Substitutions in a nanobody modeled against NLPA lipoprotein

The starting design was a 126-residue nanobody that sat with its CDR2 and CDR3 loops against a strand-rich face of NLPA lipoprotein from Xylophilus ampelinus. All structures here were computed, and every outcome is a prediction drawn from those models, not a measurement.

Target sequence: MGLYSKRHKTLAAVPDGATVTLPSDPVNAARALNILAQVGWVQVKPGTDPLVVSERDVVSNPKRLKLVPLEAAQAPRSLDDADVAAIPRATSPSPTGCA

Starting nanobody: DVQLVESGGGLVQAGGSLRVSCAASGRTSSIKTMGWFRQAPGKEREFVAAILSFGSTTYYADSVKGRFTISRDSAKNTVYLQMNSLKPEDTAVYYCAAAPRYGLRSQFGPNFFNYWGQGTQVTVSS

This is the structural model for those sequences.
Amino acid sequence: MGLYSKRHKTLAAVPDGATVTLPSDPVNAARALNILAQVGWVQVKPGTDPLVVSERDVVSNPKRLKLVPLEAAQAPRSLDDADVAAIPRATSPSPTGCA
Amino acid sequence: DVQLVESGGGLVQAGGSLRVSCAASGRTSSIKTMGWFRQAPGKEREFVAAILSFGSTTYYADSVKGRFTISRDSAKNTVYLQMNSLKPEDTAVYYCAAAPRYGLRSQFGPNFFNYWGQGTQVTVSS
Repeated sequence: MGLYSKRHKTLAAVPDGATVTLPSDPVNAARALNILAQVGWVQVKPGTDPLVVSERDVVSNPKRLKLVPLEAAQAPRSLDDADVAAIPRATSPSPTGCA
Repeated sequence: DVQLVESGGGLVQAGGSLRVSCAASGRTSSIKTMGWFRQAPGKEREFVAAILSFGSTTYYADSVKGRFTISRDSAKNTVYLQMNSLKPEDTAVYYCAAAPRYGLRSQFGPNFFNYWGQGTQVTVSS
């Protein structure tokens, strides 16, 4: 899972109110939310199981990001219309899918 | 298999406020995006606002930003459009619309939405 952008060269260049797309399936949505927390854009409730994080576990969104779930097939094309996309890596199944 | 019913339209003076409501029934768990369109006489139906069921993400047409607020009561499957600082050019039939998918602002034309209400008239007098 990585963060991609056509519009912004760095995380710091991403403005408040930016549109961030993420996968709509529960497993990859949880991974995306954890990455957004890791980069400091959102805060997830402490003690939440990282495999089942959902939007309701987000307790802080200081940049007021517009989070948009999309089907995986739409994610690469979403960069024309969104500031950032959280996209699964095009590799073998992730080992975290079982934890 | 989704039904949408608008209410709350009426006559209001310029500068006034009005709130319209849209109640969804049927297979409402499939709804991912709800929104409002409007159509003035002789004009095409135009996008006004939308709200996603994920994270309460909202979108607005440029002509209504700062004046209109879309919100959702998920317990009642109801979406509201609070219209403030109304102008005569806001006069239109306001239609509630719903779709079983999420989208981005550029996708919110009429063809994006699968379900439509019958509309409620909003008239703003000068």

Numbering runs sequentially along each chain, not by an antibody scheme. In CDR2, Leu52 rested on target Val68, and Phe54 lay against target Leu22, Glu55, Leu67 and Pro69. The Gly55 backbone hydrogen-bonded to target Glu55. Thr57 packed against target Lys66 and hydrogen-bonded to the backbone of target Leu67, while the Thr58 backbone bonded to that lysine. In CDR3, Tyr102 met target Pro69, Leu104 nestled against target Thr21, Val68, Ser78 and Asp81, and Ser106 hydrogen-bonded to the same aspartate.

Each variant was built on and compared with the best design so far, called the template. Substitutions were always in the nanobody.

1. Changing serine 53 to tryptophan, glycine 103 to leucine and serine 106 to glycine gave a variant that ranked far worse, with no reliable pose. Ser53 and Gly103 had only grazed target Glu55 and Val68, respectively, and Gly106 lacked the hydroxyl for bonding to target Asp81. Added bulk or the missing bond could have been responsible, but their effects were not separable.

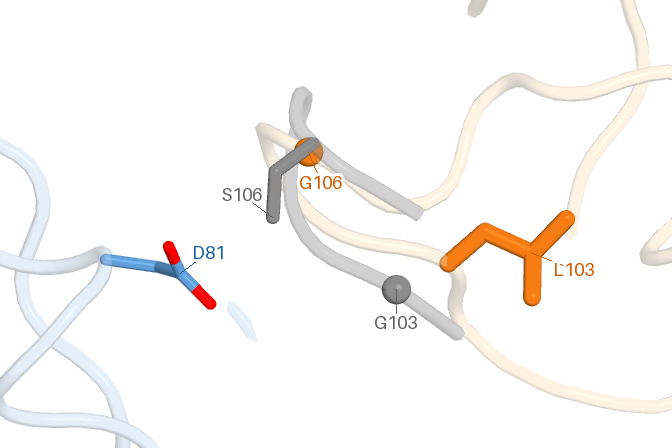
Serine 106 to glycine and glycine 103 to leucine, laid onto the template's pose near target Asp81, with old side chains gray, new ones orange and target residues blue. Each close-up shows one of several predicted models, with close polar atoms joined by dashes; the description keeps to bonds found in a majority of the models.

2. Threonine 58 to aspartate, with tyrosine 59 to phenylalanine, ranked better. Asp58 kept the backbone hydrogen bond to target Lys66 and added a salt bridge to it. Tyr59 had brushed target Thr19, Lys66 and Val68, whereas Phe59 brushed only the valine. The charge pair was chemically attractive, though neither substitution was tested alone. This variant became the template.

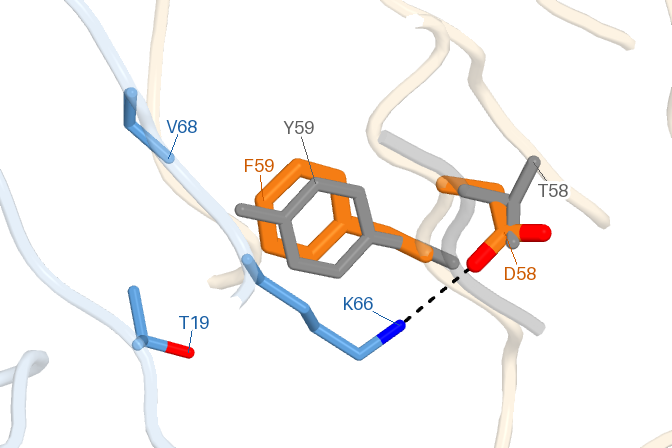
Threonine 58 to aspartate and tyrosine 59 to phenylalanine, with target Thr19, Lys66 and Val68.

3. On its own, phenylalanine 54 to leucine ranked far worse. The CDR2 ring had covered target Leu22, Glu55, Leu67 and Pro69, and with leucine no dependable complex emerged. Hydrophobicity alone was evidently insufficient here. The branched side chain may have fitted poorly, but there was no pose in which to check.

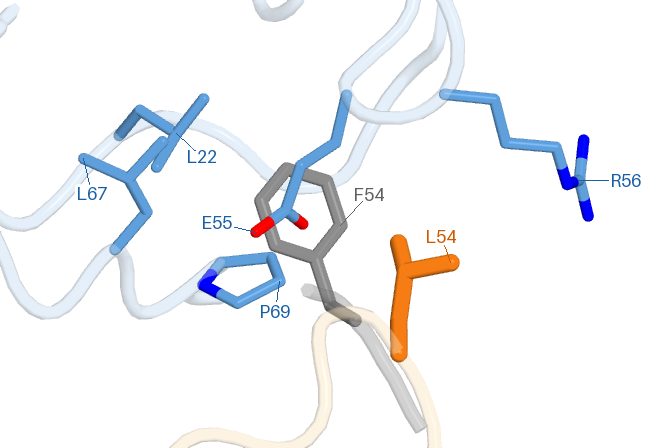
Phenylalanine 54 to leucine, with target Leu22, Glu55, Arg56, Leu67 and Pro69.

4. The next variant combined leucine 52 to proline, aspartate 58 to glutamate and leucine 104 to phenylalanine, and ranked far worse. It could not be placed with confidence. All three positions had held contacts: Leu52 with target Val68, Asp58 with target Lys66, and Leu104 with the patch around target Ser78. Proline might also have distorted CDR2, but no single cause could be assigned.

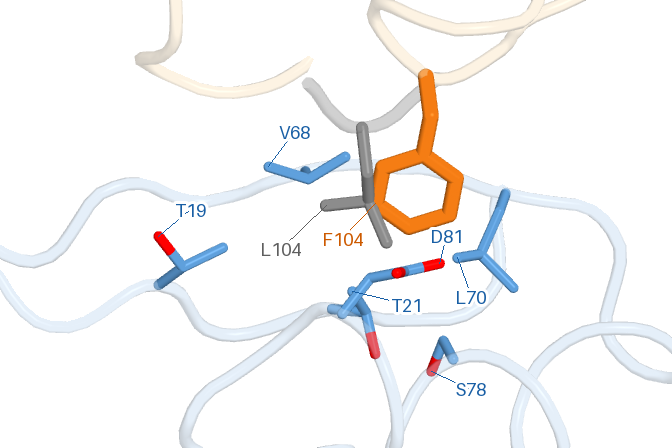
Leucine 104 to phenylalanine, with target Thr19, Thr21, Val68, Leu70, Ser78 and Asp81.

5. With phenylalanine 54 to serine, the design ranked about the same. Serine gave up the packing against target Leu22 and Leu67 but still met Pro69, and it hydrogen-bonded to target Glu55. A polar bond apparently made up for lost nonpolar contact, a trade that a leucine side chain could not offer. The template retained Phe54.

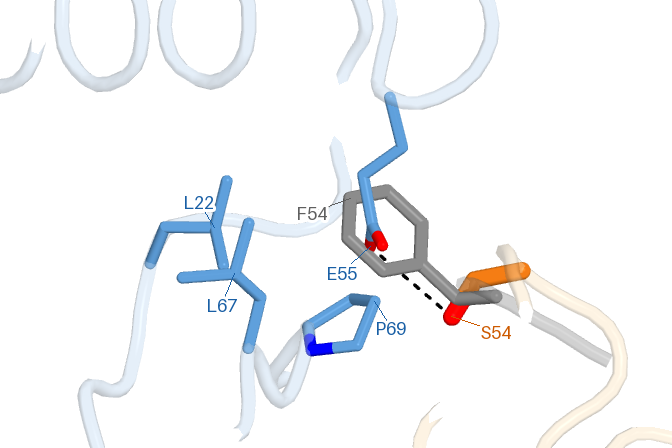
Phenylalanine 54 to serine, with target Leu22, Glu55, Leu67 and Pro69.

6. Three CDR3 substitutions, tyrosine 102 to serine, leucine 104 to lysine and serine 106 to glutamate, together ranked far worse and left no credible pose. They removed the ring beside target Pro69, put a charge where leucine had packed against target Thr21 and Val68, and replaced the hydrogen-bond partner of target Asp81 with a like-charged group. Any of these could have contributed.

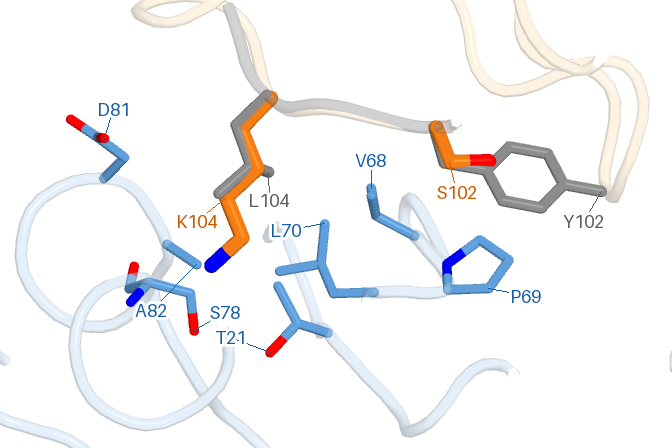
Leucine 104 to lysine and tyrosine 102 to serine, laid onto the template's pose, with target Thr21, Val68, Pro69, Leu70, Ser78, Asp81 and Ala82.

7. Glycine 55 to phenylalanine, threonine 57 to serine and glutamine 107 to methionine jointly ranked better. Where glycine had by now only skimmed target Glu55, Phe55 packed against target Val58, Asn61 and Leu67. Ser57 preserved threonine's contacts, and Met107 lightly touched target Leu70 as well as Gln74, which glutamine had already reached. The nanobody's Phe59 also settled onto target Lys66 and Val68. Extra aromatic packing was a plausible, though unisolated, explanation. All three substitutions entered the template.

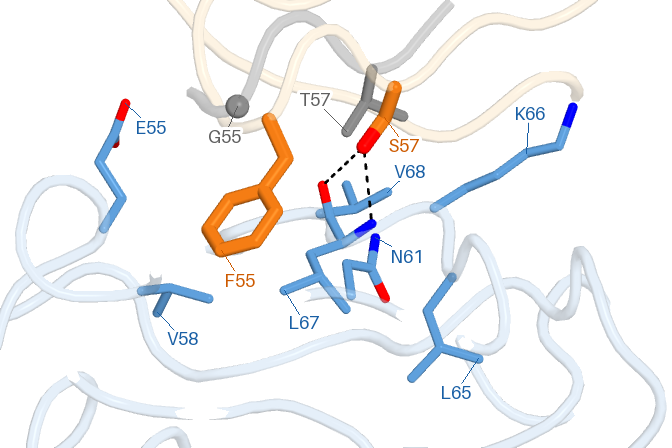
Threonine 57 to serine and glycine 55 to phenylalanine, with target Glu55, Val58, Asn61 and Leu65 through Val68.

8. A variant carrying serine 57 to threonine, glycine 103 to leucine and methionine 107 to glutamine ranked worse. Thr57 kept serine's interactions and added packing against target Leu67. In CDR3, however, Leu103 lost glycine's faint contact with target Leu70, Gln107 made no consistent contact, and the unchanged Leu104 no longer packed against target Thr21. This suggested a less favorable seating of CDR3, without identifying which substitution caused it.

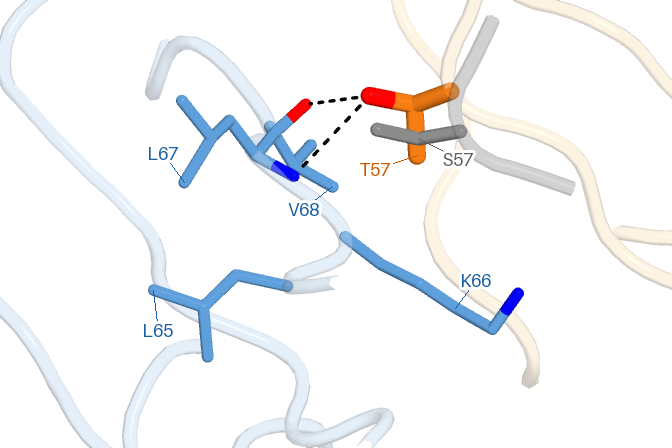
Serine 57 to threonine, with target Leu65, Lys66, Leu67 and Val68.

9. Aspartate 58 to threonine plus methionine 107 to glutamine ranked about level with the template, which was kept. Thr58 lost the salt bridge to target Lys66 but retained the backbone hydrogen bond, and Gln107 grazed target Gln74 without reaching Leu70. Unless the two effects canceled, neither the charge pair nor the methionine mattered much in this setting.

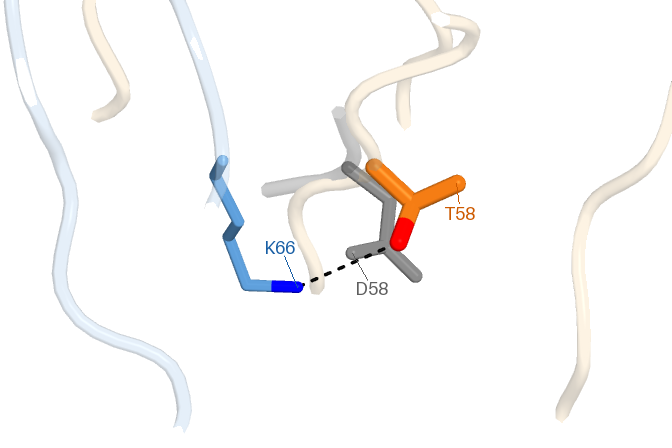
Aspartate 58 to threonine, with target Lys66.

10. When aspartate 58 to threonine was combined with phenylalanine 59 to tyrosine and glycine 103 to leucine, the result ranked far worse, without a trustworthy pose. The template had used Asp58 to pair with target Lys66 and Phe59 to pack against target Lys66 and Val68, with Gly103 barely involved. Each incoming residue had appeared in an earlier well-defined complex, so the combination or its context probably mattered.

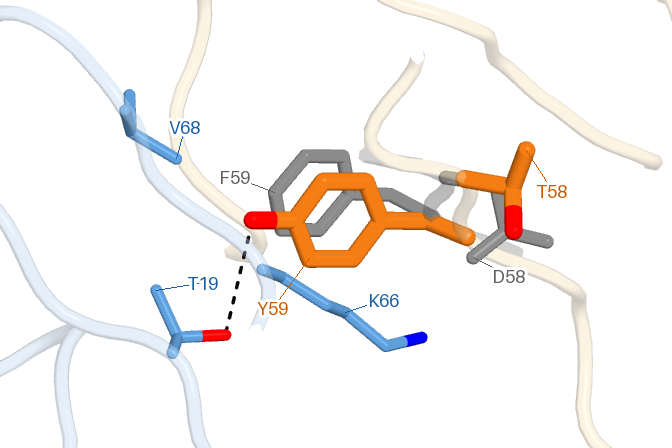
Phenylalanine 59 to tyrosine and aspartate 58 to threonine, with target Thr19, Lys66 and Val68.

11. Phenylalanine 55 to tyrosine, aspartate 58 to glutamate and tyrosine 102 to glutamine ranked worse as a set. Tyr55 left target Val58 and Asn61 to lie against target Leu22, Leu33, Glu55, Leu67 and Pro69, while the nanobody's Phe54 lost its packing on Leu22 and Leu67. The neighboring rings seemed to compete for one site. Glu58 merely brushed target Lys66, losing both salt bridge and hydrogen bond, whereas Gln102 still met target Pro69.

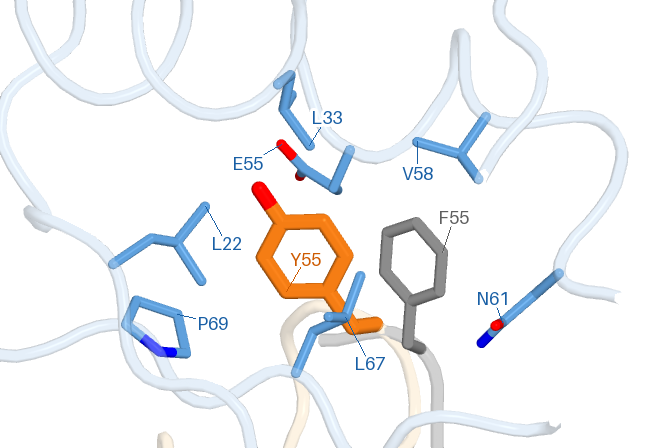
Phenylalanine 55 to tyrosine, with target Leu22, Leu33, Glu55, Val58, Asn61, Leu67 and Pro69.

12. The single substitution phenylalanine 55 to tryptophan ranked worse. Like tyrosine, Trp55 abandoned target Val58 and Asn61, spreading over target Leu22, Leu33, Val53, Ser54, Glu55, Leu67 and Pro69. The nanobody's Phe54 lost its packing on target Leu22, Glu55 and Leu67, although its backbone and the neighboring Ser56 gained hydrogen bonds to that glutamate. Two rings on separate patches apparently served better than a larger ring displacing its neighbor.

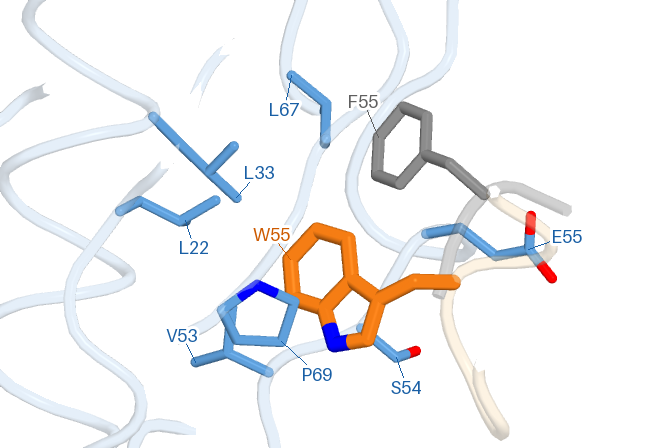
Phenylalanine 55 to tryptophan, with target Leu22, Leu33, Val53, Ser54, Glu55, Leu67 and Pro69.

13. Pairing serine 57 to tryptophan with glycine 103 to arginine ranked far worse, and no convincing pose was found. Ser57 had sat against target Lys66, bonded to the backbone of target Leu67, while Gly103 had skimmed target Val68 and Leu70. Both replacements were much larger, so crowding at either position was plausible.

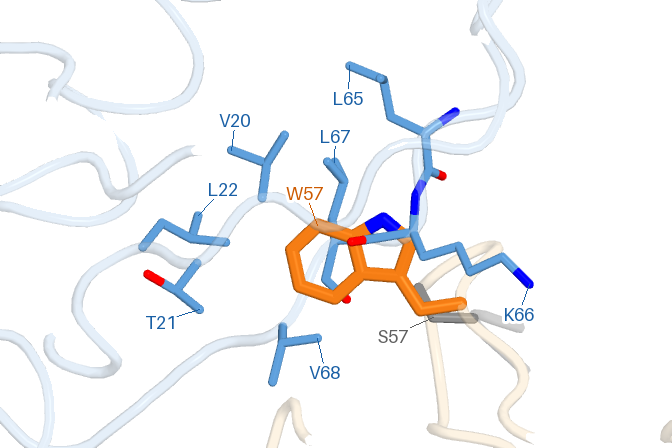
Serine 57 to tryptophan, laid onto the template's pose, with target Val20 through Leu22 and Leu65 through Val68.

14. Glycine 103 to serine, made alone, ranked better and became the template. Serine kept the light contacts with target Val68 and Leu70 and added another with target Gln74, a change too small to explain the gain convincingly. It may have restrained CDR3 more than glycine did, without the bulk of leucine or arginine.

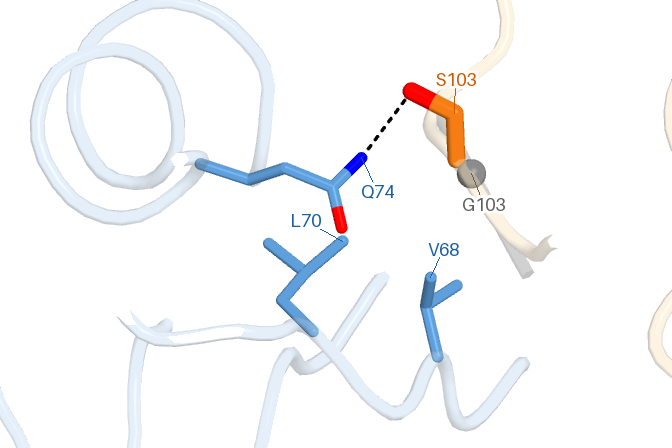
Glycine 103 to serine, with target Val68, Leu70 and Gln74.

15. Tested by itself, leucine 104 to phenylalanine ranked worse. The ring retained leucine's contacts with target Thr21, Val68, Ser78 and Asp81 and also reached target Leu70, so the contacts did not account for the decline. This site between strand and helix may simply have suited the smaller aliphatic shape.

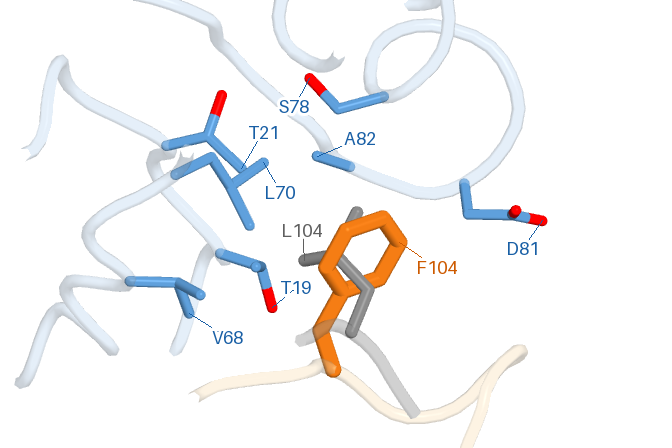
Leucine 104 to phenylalanine, with target Thr19, Thr21, Val68, Leu70, Ser78, Asp81 and Ala82.

16. Aspartate 58 to tyrosine, phenylalanine 59 to leucine and serine 103 to arginine produced a design that ranked far worse and had no reliable placement. They removed the charge paired with target Lys66, replaced the ring on target Lys66 and Val68, and put a long cation where serine had grazed target Val68, Leu70 and Gln74. Every variant with a large residue at 103 had fared poorly, but always alongside other substitutions.

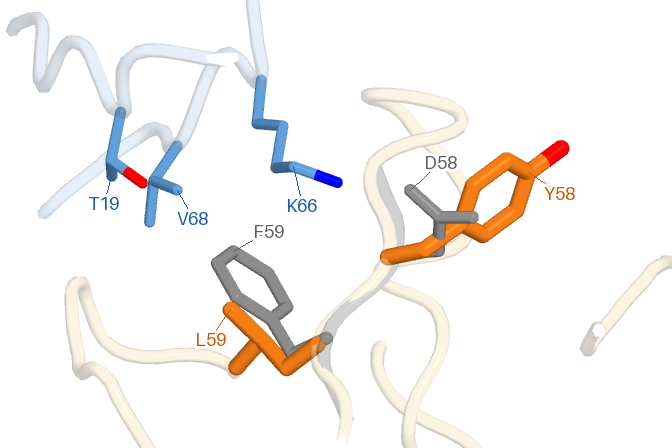
Aspartate 58 to tyrosine and phenylalanine 59 to leucine, laid onto the template's pose, with target Thr19, Lys66 and Val68.

17. With tyrosine 102 to serine as its only substitution, the variant ranked worse. Ser102 still packed against target Pro69, and the backbone of the nanobody's Phe55 gained a hydrogen bond to target Glu55, so no lost contact explained the result. Aromatic rings stack well on proline, and tyrosine probably covered it more effectively.

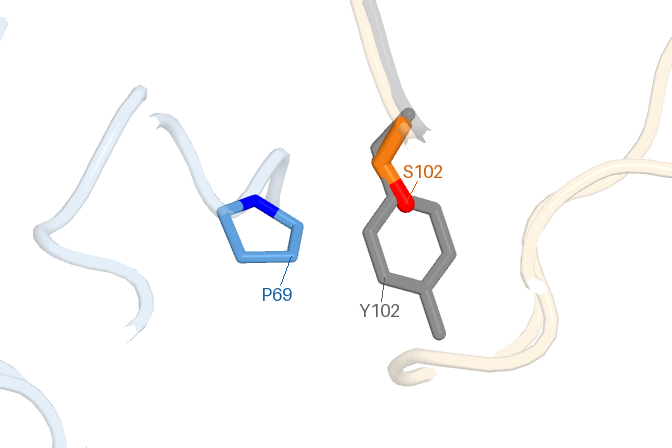
Tyrosine 102 to serine, with target Pro69.

The best design overall was variant 14, which ranked far better than the start and had a confidently predicted interface. It carried Phe55, Ser57, Asp58, Phe59, Ser103 and Met107.

Final nanobody: DVQLVESGGGLVQAGGSLRVSCAASGRTSSIKTMGWFRQAPGKEREFVAAILSFFSSDFYADSVKGRFTISRDSAKNTVYLQMNSLKPEDTAVYYCAAAPRYSLRSMFGPNFFNYWGQGTQVTVSS

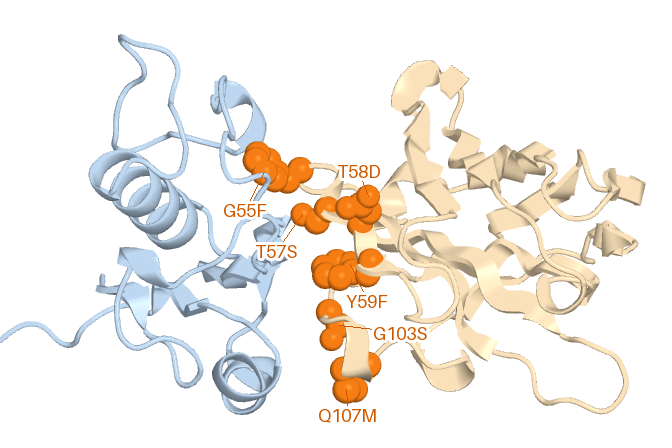
The whole final complex, with the target pale blue, the nanobody pale orange and side chains differing from the start as orange spheres.

The predictions favored a binder that covered the target strand from Lys66 to Pro69 with both loops. In CDR2, that meant leucine at 52 on target Val68 and phenylalanines at 54 and 55 on separate patches around target Leu67, although serine was an even trade at 54. A small hydroxyl residue at 57 bonded to the target backbone, and phenylalanine at 59 lay on target Lys66 and Val68. Aspartate at 58 paired with that lysine, but the salt bridge appeared dispensable.

In CDR3, the models preferred tyrosine at 102 on target Pro69, serine at 103, and leucine at 104 between target Val68 and the helix bearing Ser78. Ser106 supplied a hydrogen bond to target Asp81, though it was never varied alone.

Single substitutions argued against leucine at 54, tryptophan at 55, serine at 102 and phenylalanine at 104. Combined ones cast less certain doubt on proline at 52, tyrosine at 55, glutamate at 58, bulk at 53, 57 or 103, and charge at 104 or 106. Touching more of this target did not by itself improve predicted binding, and the models favored side chains sized to their own patch.